# Designing a Minibinder for a Nitrososphaerota Phosphoesterase

The target is a phosphoesterase from Nitrososphaerota.

Target sequence: MKLVMIKVVVLSDSHTSSLDSLPSKILDELSGADWVIHAGDFTEDRLVKELKAHGNFKGVHGNMDSPSVKALLPETELFELGGFLVGVCHPAEGGPPIRIESRIRERFGSVNIIVYGHTHKPKKEVREGILYFNPGSATGAWPAPYASYGILEIREAVEAKIVRL

Starting binder: SAAEAERRLQRSANRLYNEMQRLIQALRAGAPGVRAKLRRIERLIRRFERLVENSSSPDRPDYAYWIRRFREAYDRYARQLQ

Structure prediction before any mutation:
């Protein structure tokens, strides 16, 4: 039985150059986070480097990312947190969010949580035992309905929430 | 084929989505060439509309929703540049 909770701050589609350009509430959340995940479209390498300095960071590049960001980060990530397999992707070929979940699923074999970006639409949905989690756009970039980020709390189970800014 | 037509529609939507984001990024940065990007976006919207109009895709209502979203954004930014 796990007694310790792992707190993950989940960001995507920030479309900005630095940490200082993110909403201040996100900066506060980062100071208390065990892990940070960013699902792509940062879009500058400075922001990538600043998030990596957090220590426990996983990120993927997206279609709007600069060549330097694409050189720093993989196209997909798959890793384990607290006994759960976490996949991360930026489904750029999906365009607007039309039938995107099946295309996301095809990118991973065994997986428990899929964190994804690109659509700027925050979404939390379980399908066939897999949590599909899009934190939305950290800065509310068009076409996001609002600025938002995600939190995953991992213990014996995973709790996911989207925080509107 | 129907699959090829669907892929064409998806690629058109994706290109337009990305070009709109590039316009917005350029506007925030004060970059040159935003009027040219806006004219390109208008042409891409018209192409997308034609593809959707001729489509038998079961997702046609979702594509129509996005036509409205693209048009609303275009109108907003076109007004800002006048």
């Amino acid at each position: 039985m796990k007694l310790v909770m792992i707190k993950v701050v989940v960001l995507s589609d920030s479309h900005t150059s630095s940490l200082d350009s993110l909403p201040s509430k996100i900066l506060d959340e980062l100071s208390g986070a065990d892990w940070v995940i960013h699902a792509g479209d940062f879009t500058e390498d400075r922001l990538v480097k600043e998030l990596k300095a957090h220590g426990n960071f996983k990120g993927v590049h997206g279609n709007m990312d600069s060549p330097s960001v694409k050189a720093l980060l993989p196209e997909t990530e798959l890793f384990e947190l607290g006994g759960f397999l976490v996949g991360v992707c930026h489904p750029a070929e999906g365009g607007p969010p039309i039938r995107i979940e099946s295309r996301i699923r095809e990118r991973f074999g065994s997986v428990n949580i899929i964190v994804y970006g690109h659509t700027h639409k925050p979404k939390k949905e379980v399908r066939e035992g897999i949590l599909y989690f899009n934190p939305g756009s950290a800065t509310g970039a068009w076409p996001a309905p609002y600025a938002s980020y995600g939190i995953l709390e991992i213990r014996e189970a995973v709790e996911a929430k989207i925080v509107r800014l | 084929s129907a699959a090829e037509a669907e892929r064409r529609l998806q690629r058109s939507a994706n290109r337009l989505y990305n070009e709109m984001q590039r316009l917005i990024q350029a506007l925030r940065a004060g970059a040159p060439g935003v009027r040219a990007k806006l004219r390109r976006i208008e042409r891409l919207i018209r192409r997308f509309e034609r593809l959707v109009e001729n489509s038998s895709s079961p997702d046609r209502p979702d594509y129509a929703y996005w036509i409205r979203r693209f048009r609303e954004a275009y109108d907003r930014y076109a007004r800002q540049l006048q």

All structures and outcomes here are computed predictions, and none has been checked by experiment.

## The target's P96–R99 loop and M64 region

Design 1 makes the replacement Y63→D in the starting binder, which is the initial reference. Predicted binding is about the same, so the reference stays. On helix 3, Y63 rests against target I98, whereas aspartate forms a salt bridge with target R99. The binder shifts, gaining other salt bridges while its N14 and Y17 lose hydrogen bonds to the target backbone. These changes may cancel.

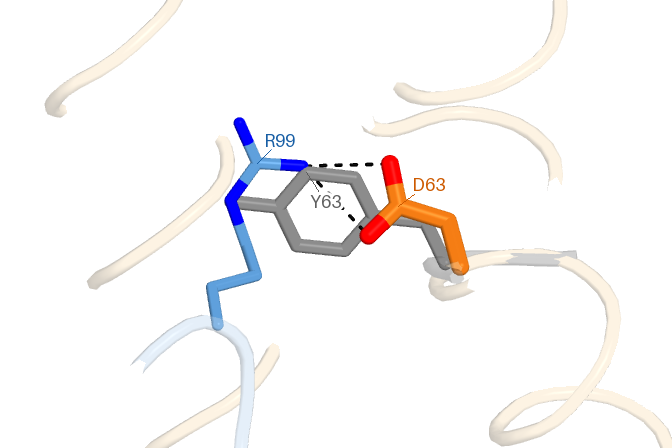
Y63→D near target R99, with the old binder laid onto the new pose, the old side chain gray, the new one orange and the target residue blue. Here and below, any dashes link polar atoms that lie close in one sampled model; the text counts only contacts that most of the models share.

Design 2, Q10→E/Q21→E/D59→I, is predicted to weaken binding. On helix 1, E10 gains a salt bridge with target R103, but E21 brings negative charge close to target D41. In a binder loop, isoleucine forfeits the salt bridge from D59 to target R99. Either cost could outweigh the gain.

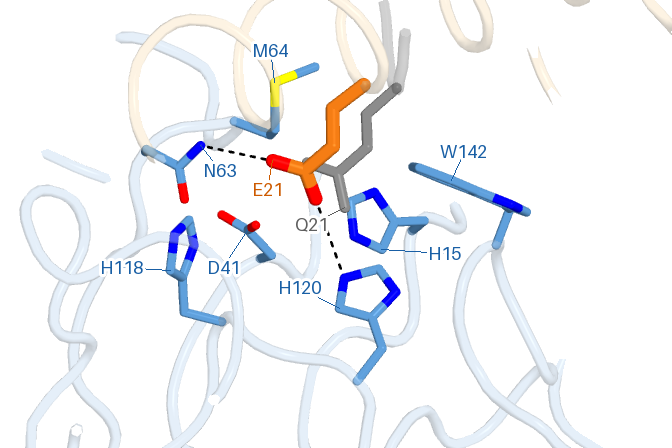
Q21→E among target residues including D41, N63, M64 and H120.

Design 3, Q10→E/A13→L, is predicted to strengthen binding and becomes the reference. Binder Q10 has no steady partner, but glutamate lies against target P96 and pairs with target R99, as binder E6 now does too. One helical turn away, leucine extends alanine's contact with target P96 to P97 and I98. Both complementary charge and wider nonpolar coverage plausibly help, though their effects cannot be separated.

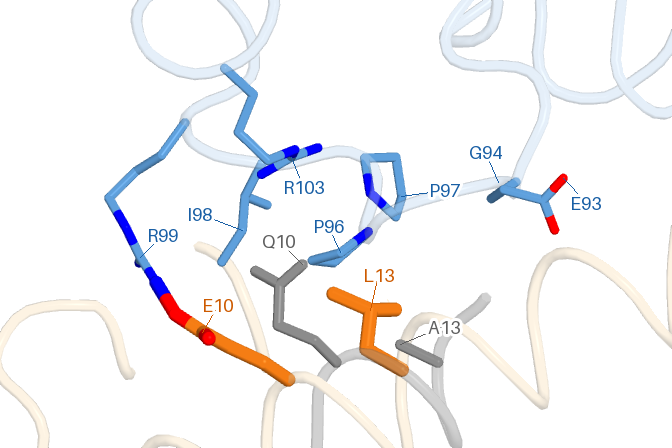
Q10→E/A13→L beside target residues including P96, P97, I98 and R99.

Design 4 carries N18→Y on helix 1 and is less likely to bind, by the model. Asparagine hydrogen-bonds to target N63, while tyrosine finds no lasting contact, and binder Q21 loses its hold on target M64 and H120. The ring may be too large to take over this polar role.

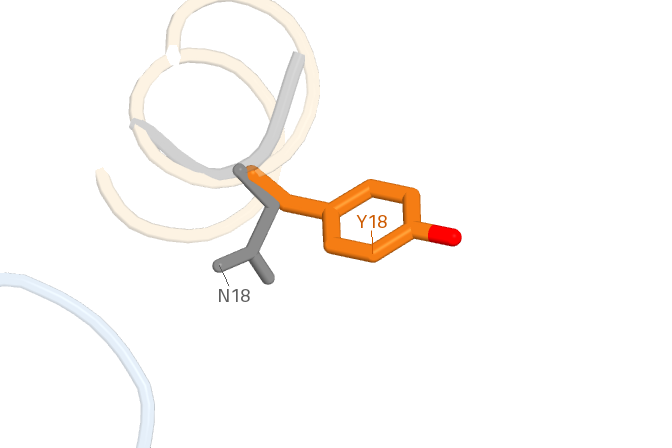
N18→Y, with the old binder laid onto the new pose and no target residue close enough to draw.

In design 5, Q21→F is predicted to diminish binding. Phenylalanine still meets target M64 and adds target H15, but cannot reproduce glutamine's hydrogen bond to target H120. Binder N18 also loses its bond to target N63, so the added packing may not repay the polar losses.

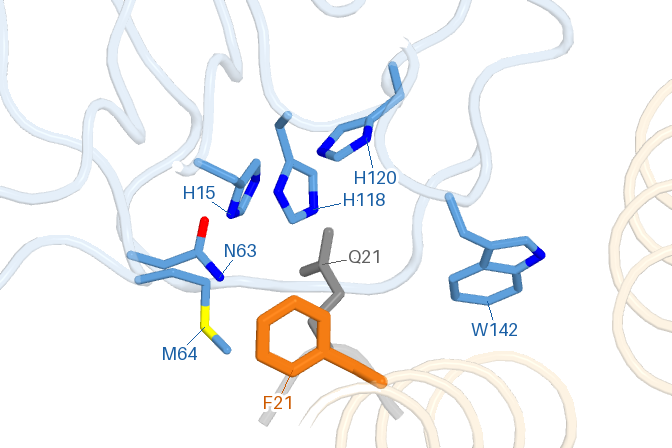
Q21→F near target residues including H15, N63, M64 and H120.

Design 6 combines N14→E/Q25→F/R28→Y along helix 1, and weaker binding is predicted. Binder position 14 moves its hydrogen bond from the backbone of target G94 to that of G95. Binder Q25 touches target M64 and binder R28 grazes target H15 and A141, but neither aromatic replacement engages steadily. The rings may add exposed nonpolar surface for no return.

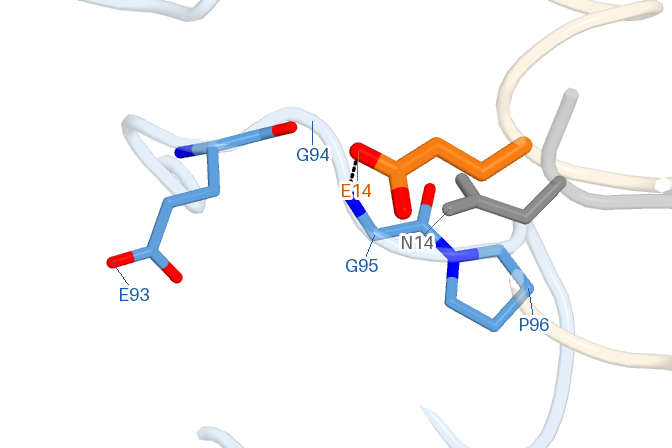
N14→E beside target E93, G94, G95 and P96.

## Target W142 and the neighboring loops

Design 7, L13→F/F70→L/R76→P, is predicted to weaken binding greatly. Phenylalanine at binder position 13 keeps target P96 and P97 but loses I98, while leucine at 70 still meets target W142. Proline removes binder R76's faint contact with W142 and, lacking a backbone NH, may disrupt helix 3. The modest contact changes alone do not explain so large a drop.

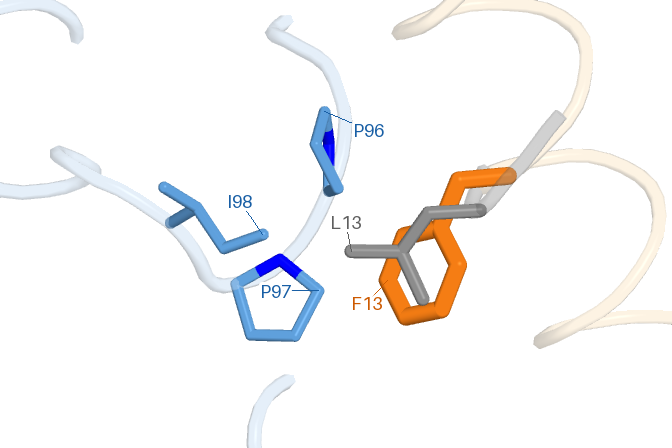
L13→F against target P96, P97 and I98.

With Q21→V/I24→V, design 8 is far less likely to bind, by the model. Binder Q21 contacts target M64 and H120, and binder I24 sits against target W142; the valines only brush W142. These shorter side chains probably cannot span the gap from helix 1.

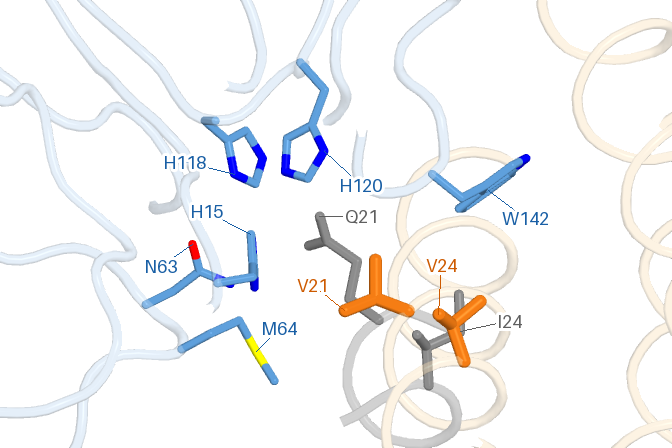
Q21→V/I24→V near target residues including M64, H120 and W142.

Design 9, R22→W/Y65→W/A73→G, is predicted to boost binding, and all three replacements enter the reference. On helix 3, tryptophan at 65 reaches target K121 and P145, where tyrosine has no steady contact. Binder D62 gains a salt bridge with target K121, and binder W66 and R69 gain hydrogen bonds to target P97 and W142, respectively. Meanwhile, binder positions 21 and 22 leave target M64, binder N18 loses its bond to target N63, and glycine at 73 retains little of alanine's contact with W142. Closer engagement of helix 3 is a likely explanation, but no replacement is tested alone.

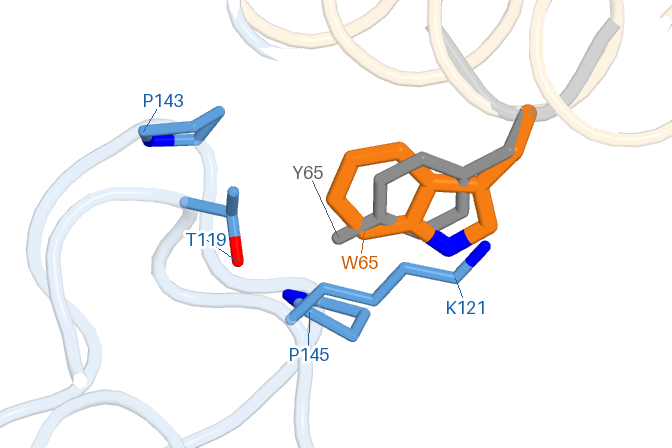
Y65→W near target T119, K121, P143 and P145, with the old binder laid onto the new pose.

For design 10, L13→D/M20→K/F70→V, the model predicts much weaker binding. Of leucine's partners, target P96, P97 and I98, aspartate keeps only P96. Lysine at binder position 20 meets target W142 as methionine does, but valine at 70 scarcely reaches it. Charges placed on nonpolar surfaces and lost packing probably both cost something.

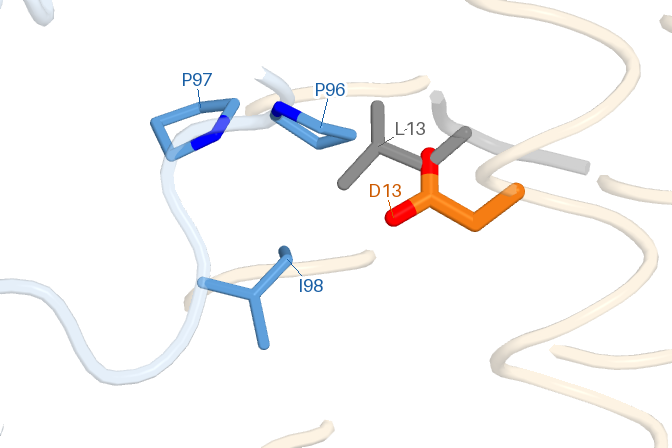
L13→D beside target P96, P97 and I98.

Design 11, Y17→I/M20→E/W66→D, is predicted to diminish binding sharply. In the reference, Y17 lies against target P97, H118 and W142, M20 against W142, and W66 against target P97 and P143. The model cannot place the new binder reliably, so its contacts are unknown. Removing two rings and adding two acids plausibly dismantles the nonpolar center of the interface.

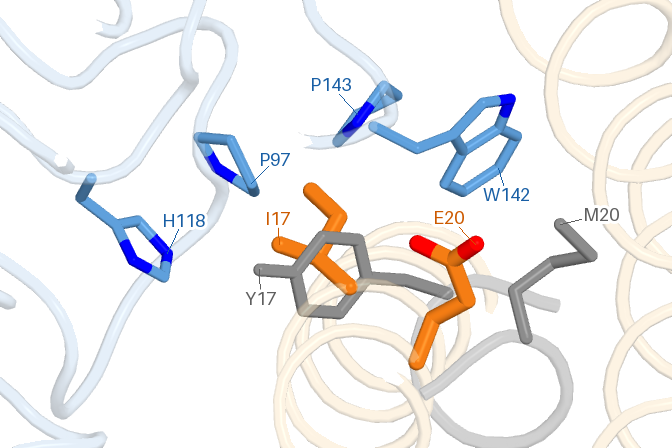
Y17→I/M20→E with target P97, H118, W142 and P143.

Design 12 introduces Y17→Q/D59→G/Y63→N and is much less likely to bind, by the model. Glutamine keeps only a trace of binder Y17's packing, at target P97. Glycine gives up the salt bridge to target R99, and asparagine hardly reaches target I98. Since Y63→D is tolerated in design 1, the other two replacements are the likelier causes, although that design has a different pose and compensating contacts.

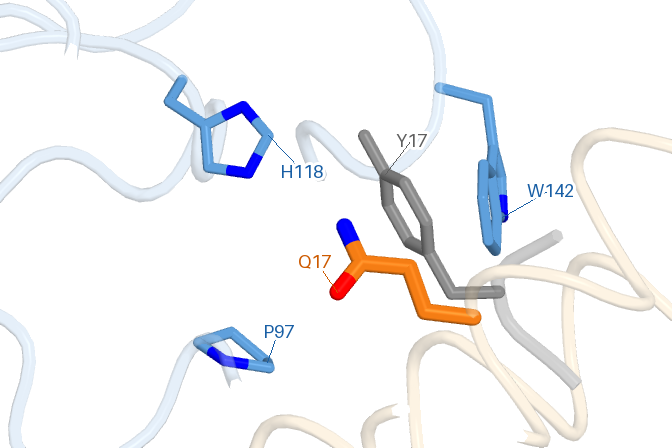
Y17→Q near target P97, H118 and W142.

Design 13, K37→H/F70→L, leaves predicted binding essentially unchanged and is not carried forward. Position 37, on helix 2, has no steady target contact with either side chain, and leucine at 70 preserves the packing against target W142. This tolerance suggests that the drop in design 7 owes more to L13→F or R76→P.

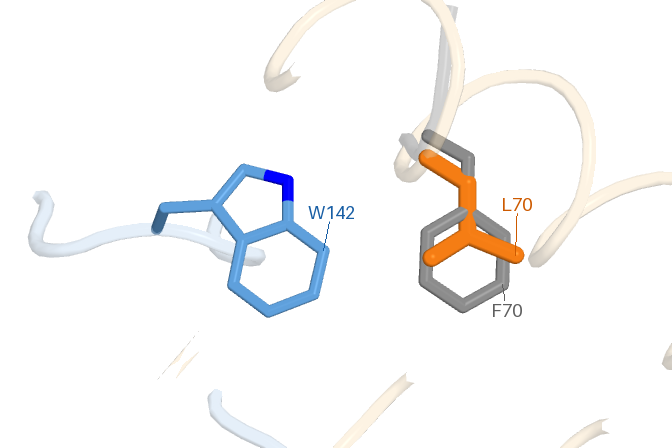
F70→L against target W142.

## Charges around target R99

In design 14, I24→M/D59→Y is predicted to weaken binding. Methionine maintains isoleucine's contact with target W142. Tyrosine still touches target R99 but cannot form aspartate's salt bridge, and binder L13 slips off target P96. Every design that replaces D59 fares worse, which suggests that its charge matters, though it is never replaced alone.

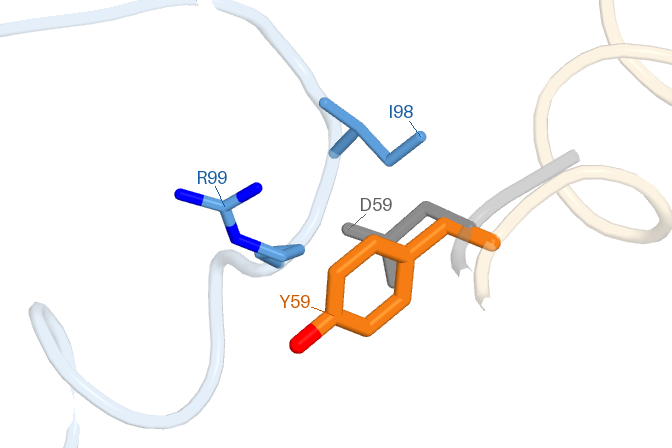
D59→Y beside target I98 and R99.

Design 15, E10→R/G73→R/R76→L, is less likely to bind, by the model. Arginine at binder position 10 puts a like charge beside target R99 in place of a salt bridge, and binder E6 loses its own bridge to R99. On helix 3, position 73 gains packing against target W142 while 76 loses a marginal contact there. Repulsion at R99 is a reasonable explanation.

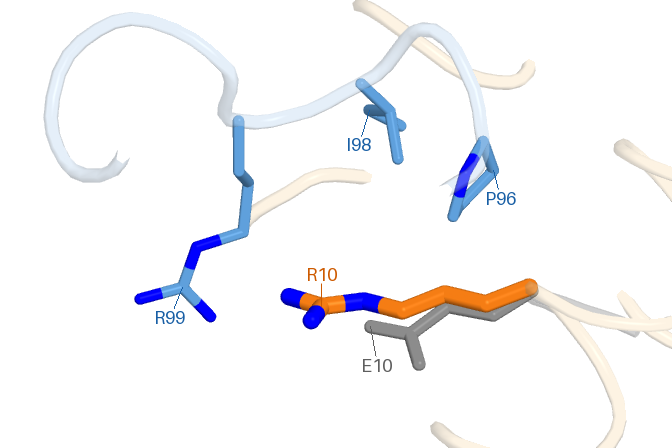
E10→R near target P96, I98 and R99.

## The margins of the interface

Design 16 makes the single replacement L23→V on helix 1, is predicted to strengthen binding, and becomes the reference. Neither side chain steadily touches the target, so the contacts do not explain the result. A change in how the binder's helices fit together is one possibility.

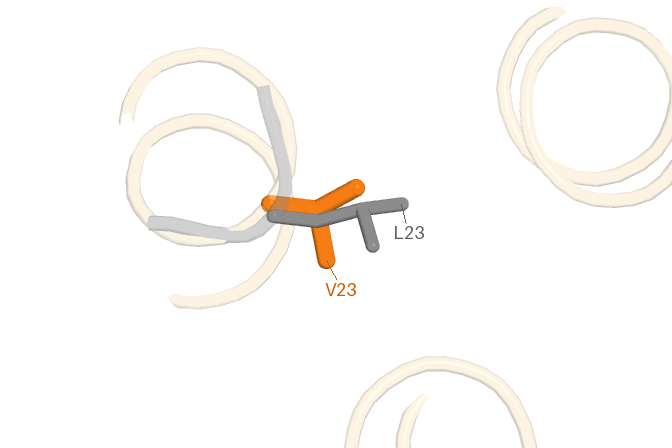
L23→V, with no target residue close enough to draw.

Design 17, Y77→F on helix 3, makes little difference to predicted binding, and the reference stays. Tyrosine only skims target W142, whereas phenylalanine, lacking the hydroxyl, settles against it. More packing on this already well-covered ring apparently adds little.

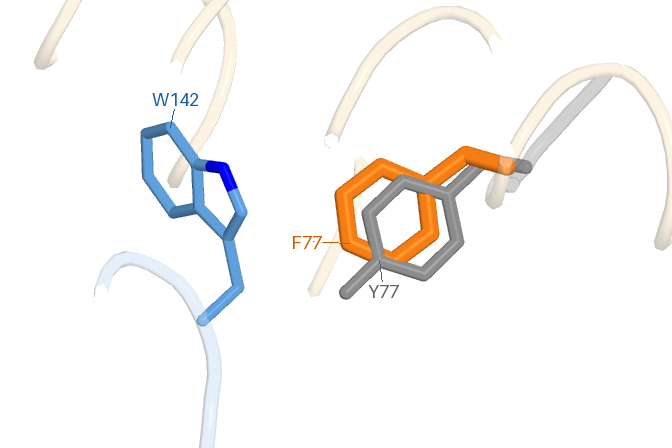
Y77→F beside target W142.

## What the target wants from a binder

The best design overall is design 16, which carries Q10→E/A13→L/R22→W/L23→V/Y65→W/A73→G. By the model, it is far more likely to bind than the starting binder, and its interface is predicted with confidence.

Final binder: SAAEAERRLERSLNRLYNEMQWVIQALRAGAPGVRAKLRRIERLIRRFERLVENSSSPDRPDYAWWIRRFREGYDRYARQLQ

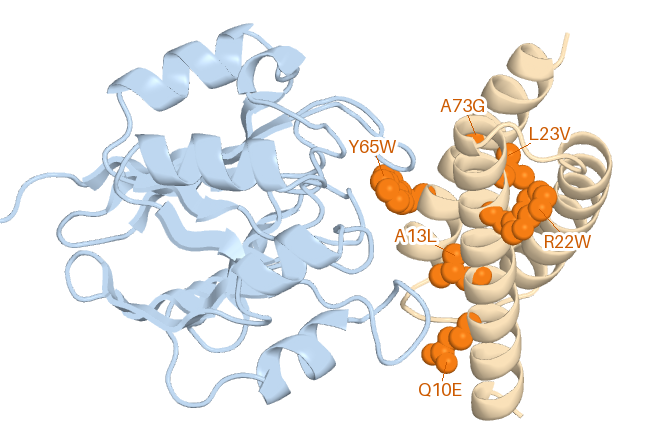
The final complex, with the target pale blue, the binder pale orange and side chains that differ from the start as orange spheres.

The predictions favor a nonpolar center covering target P96, P97, I98 and W142. On the binder, this means leucine at 13, aromatic rings at 17 and 66, and hydrophobic side chains at 20, 24 and 70 long enough to reach W142, with leucine apparently serving as well as phenylalanine at 70. Around that center, they favor acids at binder positions 6, 10 and 59 facing target R99, and at 62 facing target K121. Binder W65 against target K121 and P145, and binder R69 bonding along target W142–A144, complete the favored interface. Valine is preferred to leucine at binder position 23, for reasons the contacts leave open.

The predictions disfavor designs that put charges or shorter side chains in the center, positive charge beside target R99, or proline in helix 3, although these lessons come from combined replacements. They also disfavor aromatic rings in place of binder N18 and Q21, at least where those residues hydrogen-bond to the target.